User: The target is 2-amino-4-hydroxy-6-hydroxymethyldihydropteridine pyrophosphokinase from Marinifilaceae.

Target sequence: MAKVIFLIGGNLGDREQILKDSANYLEKDIGKVNQCSSIYETEPWGFEHELNFLNQVLAIETKLSPLEVLERTQSIEKIMGRIRKKNRYSERTIDIDILFYDSQIYHSDHLEIPHPRIQERMFALMPMNEILPDLVHPILNKTINELFNECQDKLEVKRFV

Starting nanobody, numbered sequentially: QVQLQESGGGLVQPGGSLRLSCSASGSIFSIGNMGWYRQALGKQRELVANIIGEYGNYYIDSVKGRFTISRDNAKNMVYLQMNSLKPEDTAVYFCNAMVDGADKSLGYKRYWGQGTQVTVSS

The two are predicted to dock like this:
């Protein structure tokens, strides 16, 4: 069994229900959800969207390999209607990102674990810091709490519920 | 939208040195991490070294102490200084750049150069 950390997020439709549905798909297709952060809200800076993004972190136990996990997340995003346009990042029903897979370092053409941008984004670090503050990033050799305190992302992130 | 051009490869004897260069052009406004990967014949492409913003540089164990990655942001150049080269370092070396997605997502896109051959043999 491996512990996989996901960030799920979206800014279209009934965002709270979409996050719940995504978590249900992940549990059914990938494995048991052991931990779940609060939902956090961020503004869609630079876009003409009226709805803010909601983000949530999940910790899931799985027997799937990293690549199998990726394939499942991509299937779930398709089922939930994610729009994949190269120059339009703001219009998503759901976005499911793999943040960690145990303490493994995995680099291929299609998948990087740990996710290469975790340290750059408060909307990922704040929910991670809530449930996994002592998790050590295997490349950066810092805890999530340390990365959270060092993060220079100025985008406002606040607890949604 | 980003174009990467490697240079500096070649044939060298074991124990020798090479310096690889990578220039980035095109829509380079949002380039985040840059690095080097390599692909030996019949193998998958593997990471060699990355520059991770202000967090420092990462190297795989087999090249630590021998290779040094550096970046010149003013010129949009990345370098890989390769010292004490071994036959096992023989591969095509690829420059890689990641372009950040929108601020409210973790999306990114990776761009690859065409590669430059490094051959270490006696």
């Amino acid at each position: 069994m491996a512990k996989v950390i996901f960030l799920i997020g979206g800014n279209l439709g009934d965002r709270e229900q979409i996050l719940k549905d995504s978590a249900n798909y992940l549990e059914k297709d990938i494995g048991k959800v052991n931990q779940c952060s609060s939902i956090y809200e961020t503004e869609p800076w630079g876009f003409e969207h009226e709805l803010n993004f909601l983000n949530q972190v999940l910790a899931i136990e799985t027997k799937l390999s990293p690549l199998e996990v990726l394939e499942r997340t991509q299937s779930i995003e398709k089922i939930m209607g994610r729009i994949r346009k190269k120059n339009r990042y703001s219009e998503r029903t759901i976005d499911i990102d793999i943040l960690f897979y145990d303490s493994q370092i995995y680099h291929s053409d299609h998948l990087e674990i740990p996710h290469p941008r975790i340290q750059e984004r408060m909307f990922a670090l704040m929910p991670m810091n809530e449930i996994l503050p002592d998790l050590v990033h295997p490349i950066l050799n810092k805890t999530i709490n340390e990365l959270f305190n060092e993060c220079q992302d100025k985008l406002e992130v606040k607890r949604f519920v | 939208q980003v174009q990467l051009q490697e240079s500096g490869g070649g044939l060298v004897q074991p124990g020798g040195s090479l310096r690889l260069s990578c220039s980035a052009s095109g829509s380079i406004f949002s380039i985040g991490n840059m690095g080097w990967y390599r692909q030996a014949l019949g193998k998958q492409r593997e990471l060699v070294a990355n520059i991770i913003g202000e967090y420092g540089n990462y190297y795989i164990d087999s090249v630590k102490g021998r290779f040094t990655i550096s970046r010149d942001n003013a010129k949009n150049m990345v370098y890989l200084q390769m010292n004490s080269l071994k036959p096992e370092d023989t591969a095509v070396y690829f420059c890689n750049a990641m372009v950040d997605g929108a601020d409210k997502s973790l999306g990114y896109k990776r761009y690859w150069g065409q590669g430059t051959q490094v051959t270490v043999s006696s």

All structures and binding changes here are computed predictions, not measurements.

Does the binder's Asn33Arg variant bind more tightly than the starting sequence?

Model: Yes, it is predicted to bind more tightly. In CDR1, Asn33 only grazes target Pro116 and Glu120. The longer, positive arginine forms a salt bridge with target Glu112 and hydrogen-bonds to the Pro116 backbone, apparently outweighing contacts lost by binder Tyr108 and Arg110. This candidate becomes the parent sequence.

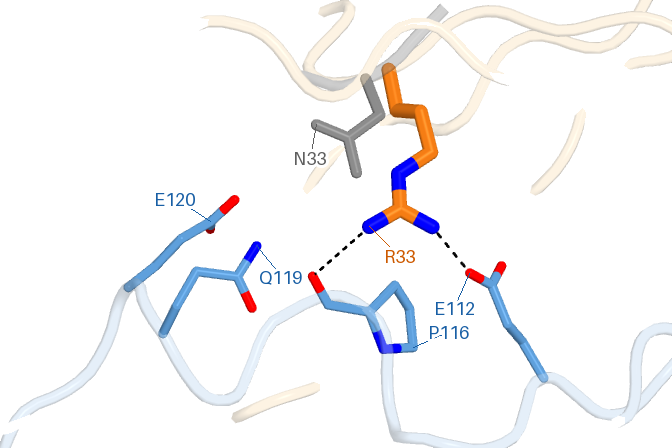
Asn33Arg, with the old side chain gray, the new one orange, and target Glu112, Pro116 and Glu120 blue. These views use one predicted model apiece and draw its polar contacts as dashes; the text goes by what most predictions agree on, which may be fewer bonds.

User: Imagine changing the parent sequence only by Lys104His. How does affinity compare?

Model: Predicted affinity is higher. Both residues at this CDR3 position contact target Phe53, but histidine also reaches Pro44 and Leu155 and hydrogen-bonds to the Glu43 backbone. A ring may suit this largely nonpolar patch better than a flexible, charged chain. The mutation is kept.

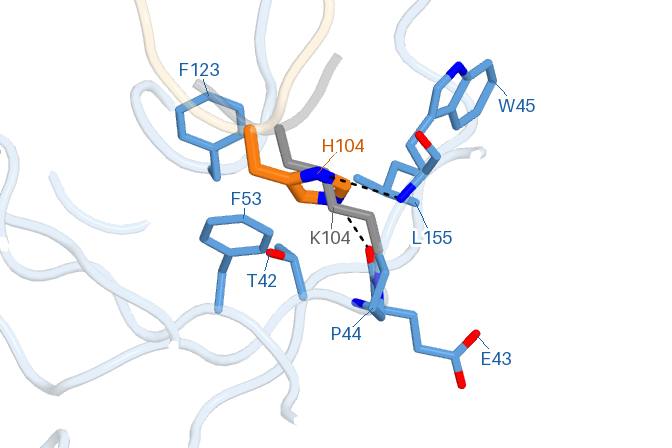
Lys104His beside target Glu43, Pro44, Phe53 and Leu155.

User: In what direction, if any, does Tyr58Lys/Met98Asn/Tyr108Arg move binding?

Model: Sharply downward, in the prediction. Binder Tyr58 normally lies against target Ile105 and Ile139, Met98 against Pro116, and Tyr108 against His115 and Pro116. Polar replacements may spoil that packing, but the candidate cannot be placed reliably and the effects are not separated.

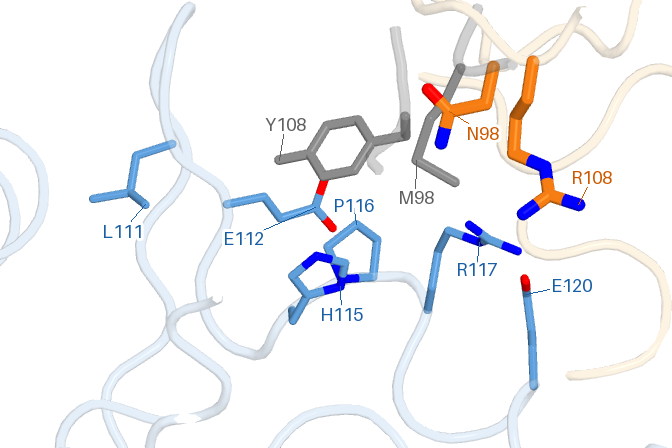
Tyr108Arg and Met98Asn, overlaid on the parent's pose, near target His115 and Pro116.

User: How does Asp103Pro change engagement with the target?

Model: It strengthens modelled engagement. This CDR3 residue trades a salt bridge with target Arg92 for packing against Trp45 and a backbone hydrogen bond to Arg121. Proline restricts backbone motion, which may hold the loop in a useful shape. It joins the parent sequence.

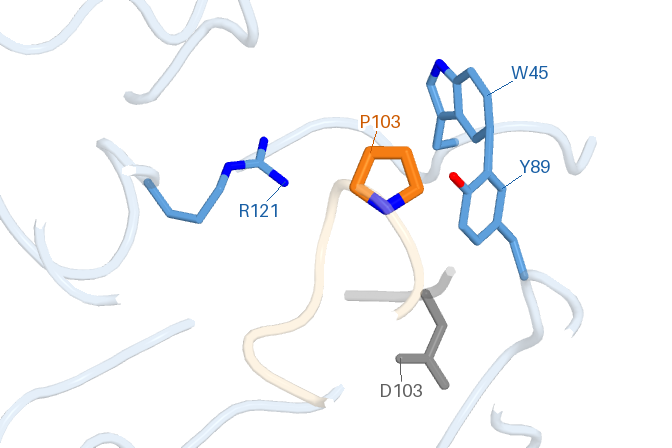
Asp103Pro near target Trp45 and Arg121, with the old binder overlaid on the new pose.

User: Does Arg33Asn/Tyr55Leu/Tyr108Thr bind more tightly than the parent sequence?

Model: No, it is predicted to bind far less tightly. It replaces the arginine paired with target Glu112, the CDR2 tyrosine against target Gln119, Leu140, Lys142 and Leu147, and the tyrosine over His115 and Pro116. No dependable binding arrangement emerges, and no single mutation can be blamed.

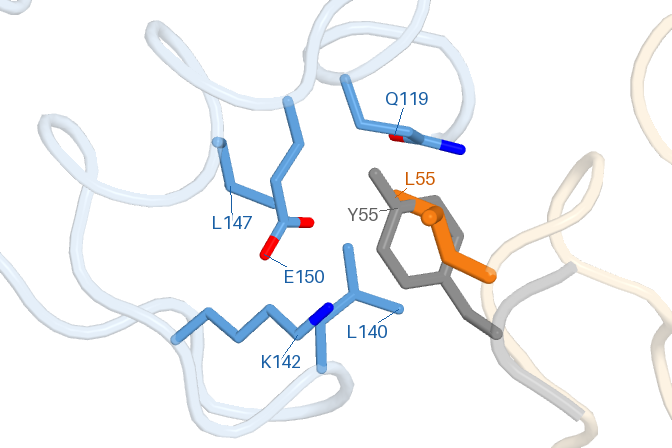
Tyr55Leu among target Gln119, Leu140, Lys142 and Leu147.

User: Suppose the candidate carries Arg33Lys/Leu106Phe/Tyr108Gln. How does affinity compare?

Model: Expected affinity is much lower. In the parent, CDR3 Leu106 occupies a pocket lined by target Leu7, Asp97, His115, Arg117, Arg121 and Phe123. Phenylalanine might be too bulky there, but the Arg33 salt bridge and Tyr108 packing are also at stake, and the candidate's placement is too uncertain to tell.

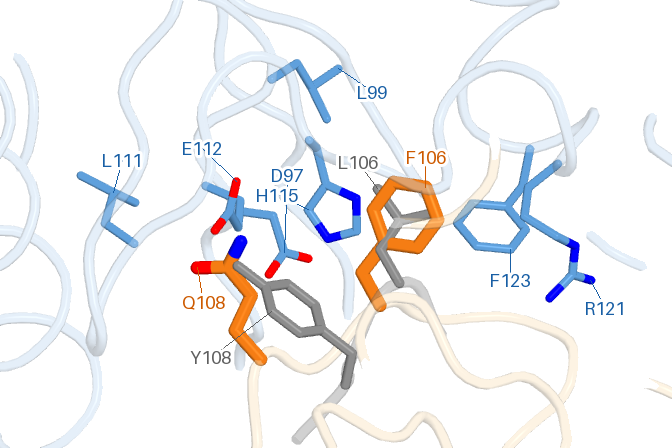
Leu106Phe and Tyr108Gln near target Asp97, His115 and Phe123.

User: Which way, if any, does Pro103Gln move binding?

Model: Predicted binding moves downward. Glutamine keeps the contact with target Trp45 and the backbone bond to Arg121, and even adds a hydrogen bond to Trp45. The contacts do not explain the drop, though losing proline's rigidity might.

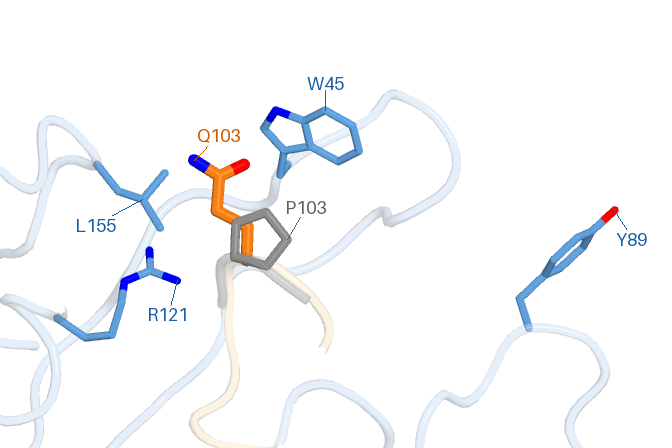
Pro103Gln beside target Trp45 and Arg121.

User: How does Leu106Met change engagement?

Model: It leaves computed engagement about the same. Methionine keeps leucine's pocket contacts and adds target Ile118 and Ala124. Binder Ala102 and Ser105 gain backbone bonds to target Arg121, while Ser105 loses its bond to Arg117. The pocket seems to accept either nonpolar chain, and Leu106 stays.

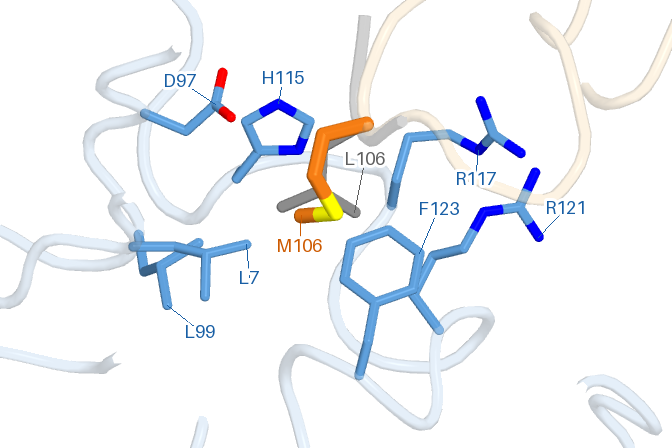
Leu106Met among target Leu7, His115, Arg117 and Phe123.

User: Does the Tyr55Thr candidate bind more tightly?

Model: No, far less tightly, according to the prediction. Tyrosine spans target Gln119, Leu140, Lys142 and Leu147, whereas threonine makes no lasting contact. It is probably too short to reach the surface the ring covers.

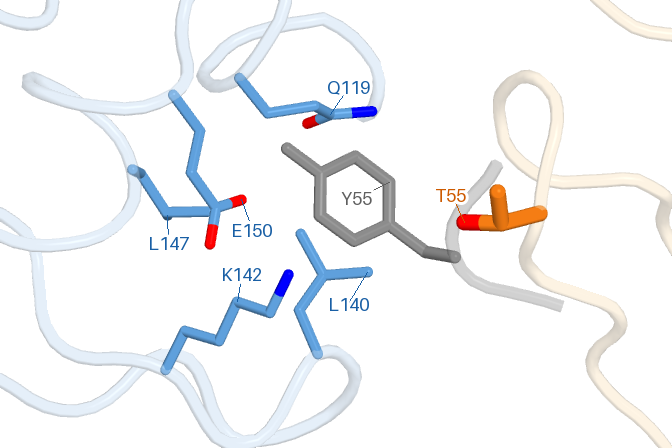
Tyr55Thr facing target Gln119, Leu140, Lys142 and Leu147.

User: With Pro103Tyr as the only difference, how does affinity compare?

Model: Modelled affinity is lower. Tyrosine keeps the backbone bond to target Arg121, rests against Arg121 and Leu155 and hydrogen-bonds to Asp153, but leaves Trp45. Again new contacts do not make up for proline, suggesting that loop shape matters more here.

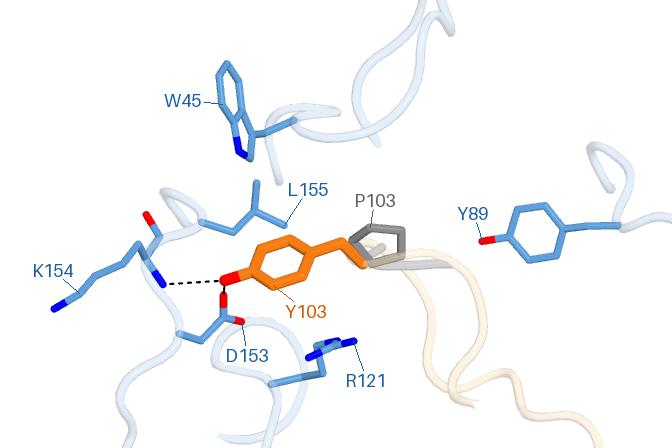
Pro103Tyr near target Trp45, Arg121, Asp153 and Leu155.

User: In what direction, if any, does Glu54Asp/Gly101Ser/Arg110Ile move binding?

Model: Predicted binding falls steeply. In CDR3, Ile110 contacts target His110 in place of arginine's salt bridge to Glu112. Binder positions 54 and 101, previously marginal, now hydrogen-bond to target Gln119 and Arg92 respectively, but Asp54 sits near the likewise negative target Glu120. The binder also shifts, moving its Tyr55 from target Lys142 and Leu147 toward His115, Pro116 and His137. Any of these changes could contribute.

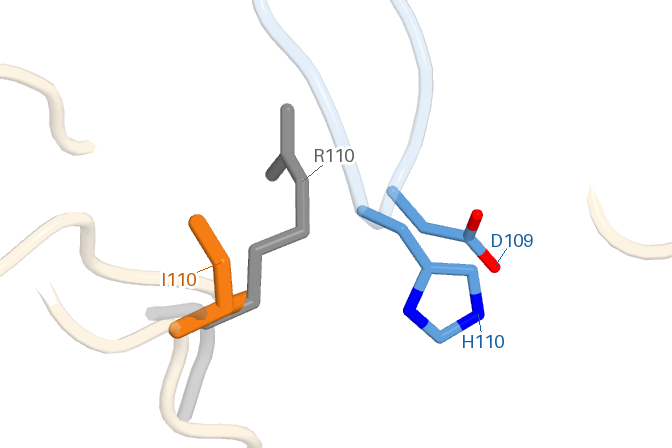
Arg110Ile near target Asp109 and His110, with the old binder overlaid on the new pose.

User: How does Tyr108Arg alone change engagement?

Model: It greatly weakens predicted engagement. The CDR3 ring lying on target His115 and Pro116 is gone, and no trustworthy placement remains. Arginine may pack less well or be repelled by nearby target Arg117. This mutation could by itself account for the Tyr58Lys/Met98Asn/Tyr108Arg result.

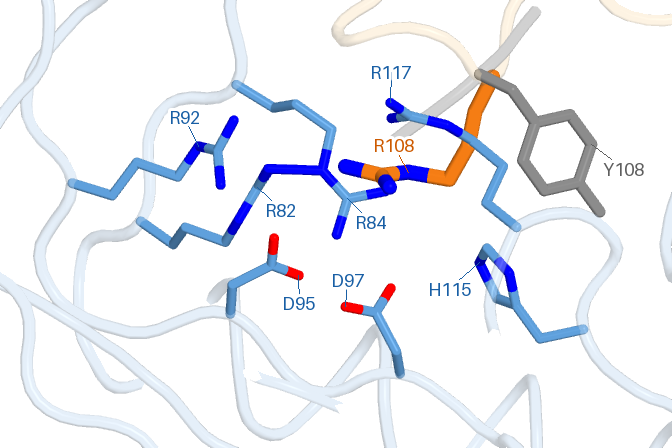
Tyr108Arg, overlaid on the parent's pose, near target Arg92, Asp95, His115 and Arg117.

User: Does Arg110Leu bind more tightly than the parent sequence?

Model: No, it is expected to bind less tightly. Leucine cannot form the salt bridge with target Glu112 and only brushes that residue, Ser108 and Asp109. Although binder Met98 and Tyr108 gain contacts, Tyr58 loses target Ile105. This acidic patch seems to prefer a positive partner.

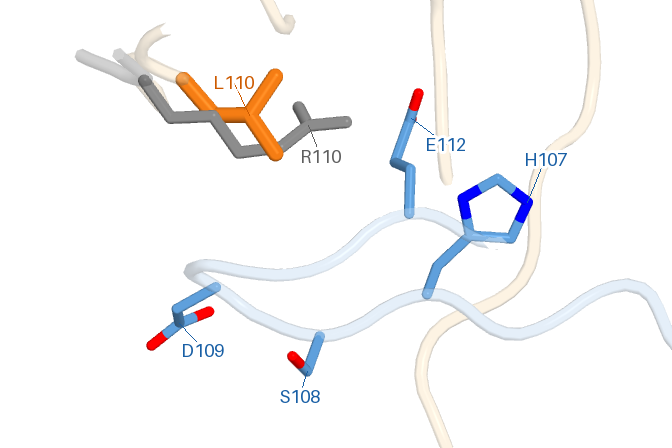
Arg110Leu beside target Ser108, Asp109 and Glu112.

User: Imagine a candidate with Tyr58Phe/Asp100Glu/Ala102Leu. How does its affinity compare?

Model: Computed affinity is lower. Binder Phe58 retains target Ile105 and Ile139. In CDR3, Glu100 still touches target Arg117 but loses the salt bridge while staying near negative Glu120, and binder Leu102 lacks alanine's contact with target Tyr89. The CDR3 mutations look the likelier causes, though neither is tested alone.

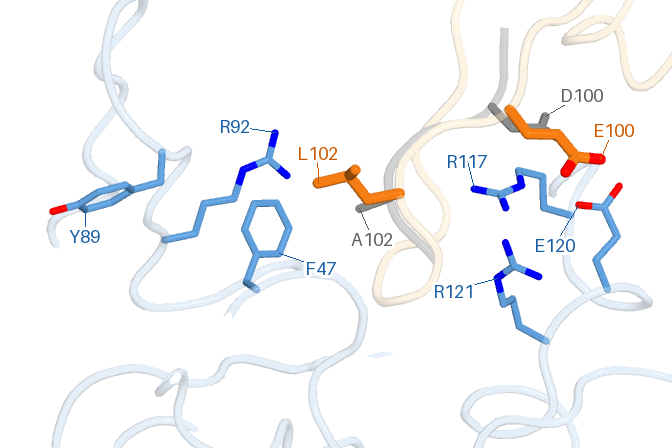
Asp100Glu and Ala102Leu near target Tyr89, Arg117 and Glu120.

User: Which way, if any, does Gly32Ser/Ile52Tyr/Gly107Ser move binding?

Model: Strongly upward, in the prediction. In CDR2, Tyr52 covers target Ile139 as well as the Leu140 that isoleucine touches. Binder position 32 still makes no stable contact, and 107 keeps its backbone bond to target Arg117. Binder Tyr37 and Arg110 gain hydrogen bonds to target His107 and the Asp109 backbone, respectively. Broader packing may help, as may replacing flexible glycines, but the credit cannot be divided. All three mutations are carried forward.

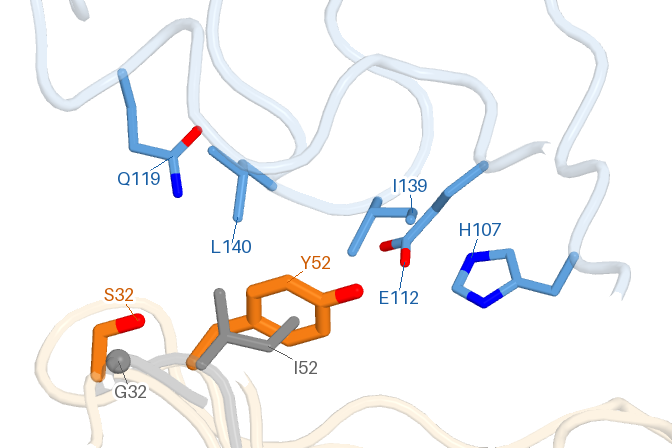
Ile52Tyr and Gly32Ser with target Gln119, Ile139 and Leu140.

User: How does Leu106Met change engagement in this parent sequence?

Model: Predicted engagement is essentially unchanged. Methionine again adds target Ile118 and Ala124, with the same rearrangement of nearby backbone bonds. Leucine probably fills the pocket well enough already, and it remains.

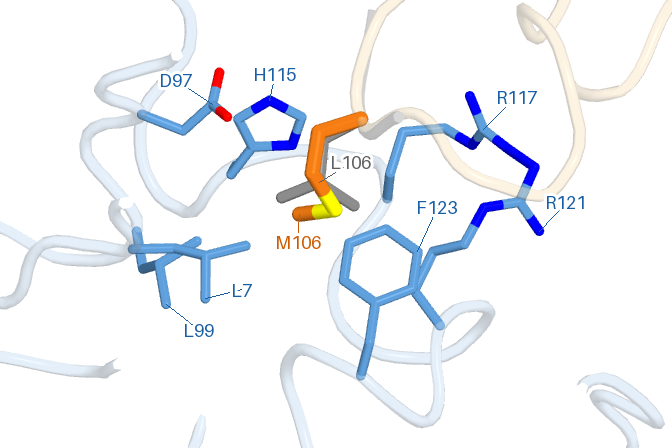
Leu106Met surrounded by target Leu7, Asp97, Arg121 and Phe123.

User: Does the Gly101Pro candidate bind more tightly?

Model: No, less tightly, as modelled. This CDR3 glycine only skims target Arg117, while proline gains a backbone bond to Arg88, so the contacts do not explain the loss. The loop may need glycine's freedom here.

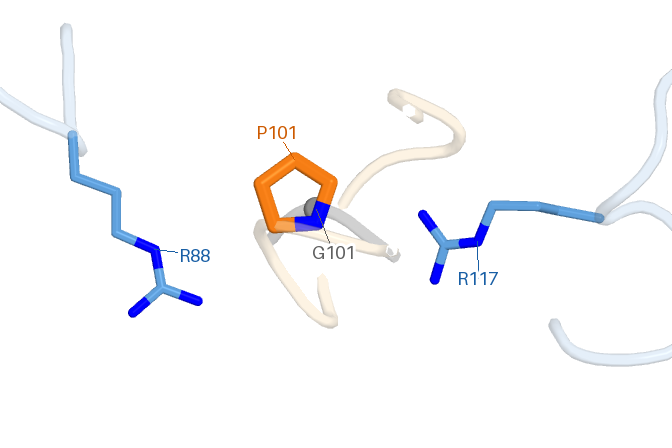
Gly101Pro near target Arg88 and Arg117.

User: If the only mutation is Tyr52Arg, how does affinity compare?

Model: Predicted affinity is much lower. Arginine keeps target Ile139 and gains a salt bridge with Glu112, but gives up Leu140. Binder Tyr37, Tyr58 and Arg110 also lose contacts, although Arg33 gains target Pro116. Since target Glu112 already pairs with binder Arg33 and Arg110, another positive charge probably cannot repay the lost packing.

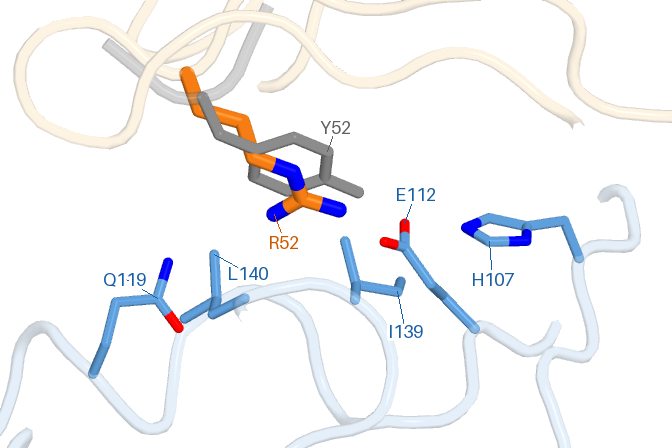
Tyr52Arg beside target Glu112, Ile139 and Leu140.

User: Which design is best overall, and what does this target want from a binder?

Model: The best carries Gly32Ser/Asn33Arg/Ile52Tyr/Asp103Pro/Lys104His/Gly107Ser. Its interface is confidently modelled, and it is predicted to bind far better than the start.

Final sequence: QVQLQESGGGLVQPGGSLRLSCSASGSIFSISRMGWYRQALGKQRELVANIYGEYGNYYIDSVKGRFTISRDNAKNMVYLQMNSLKPEDTAVYFCNAMVDGAPHSLSYKRYWGQGTQVTVSS

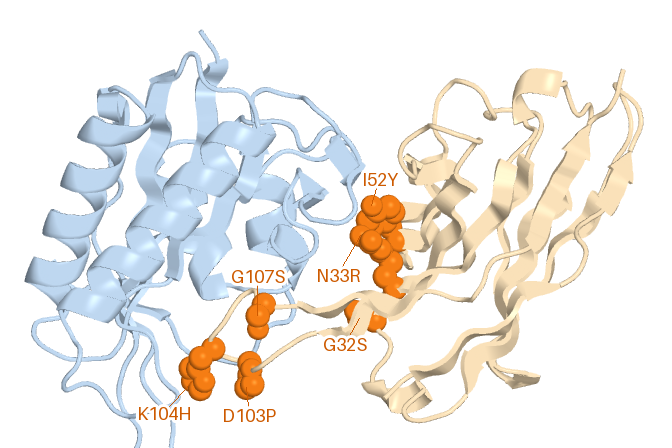
The final complex, with the target pale blue, the binder pale orange and the mutated side chains as orange spheres.

The predictions favor a CDR3 lying along target His115 to Phe123, with leucine or methionine at binder position 106 in the pocket and Tyr108 over target His115 and Pro116. In that loop they prefer proline at 103, histidine at 104 against target Phe53, and glycine at 101.

In CDR2, they favor aromatic residues at 52, 55 and 58 around target Ile139 and Leu140. The evidence is clearest for Tyr55, while the gain with Tyr52 comes together with Ser32 and Ser107.

The favored design also pairs charges: binder Arg33 and Arg110 with target Glu112, binder Asp100 with target Arg117, and the untested framework Arg45 with target Asp109.

The predictions argue against shrinking Tyr55 to threonine, placing arginine at 52 or 108, removing the charge at 110, and giving up Pro103 or Gly101 for extra contacts.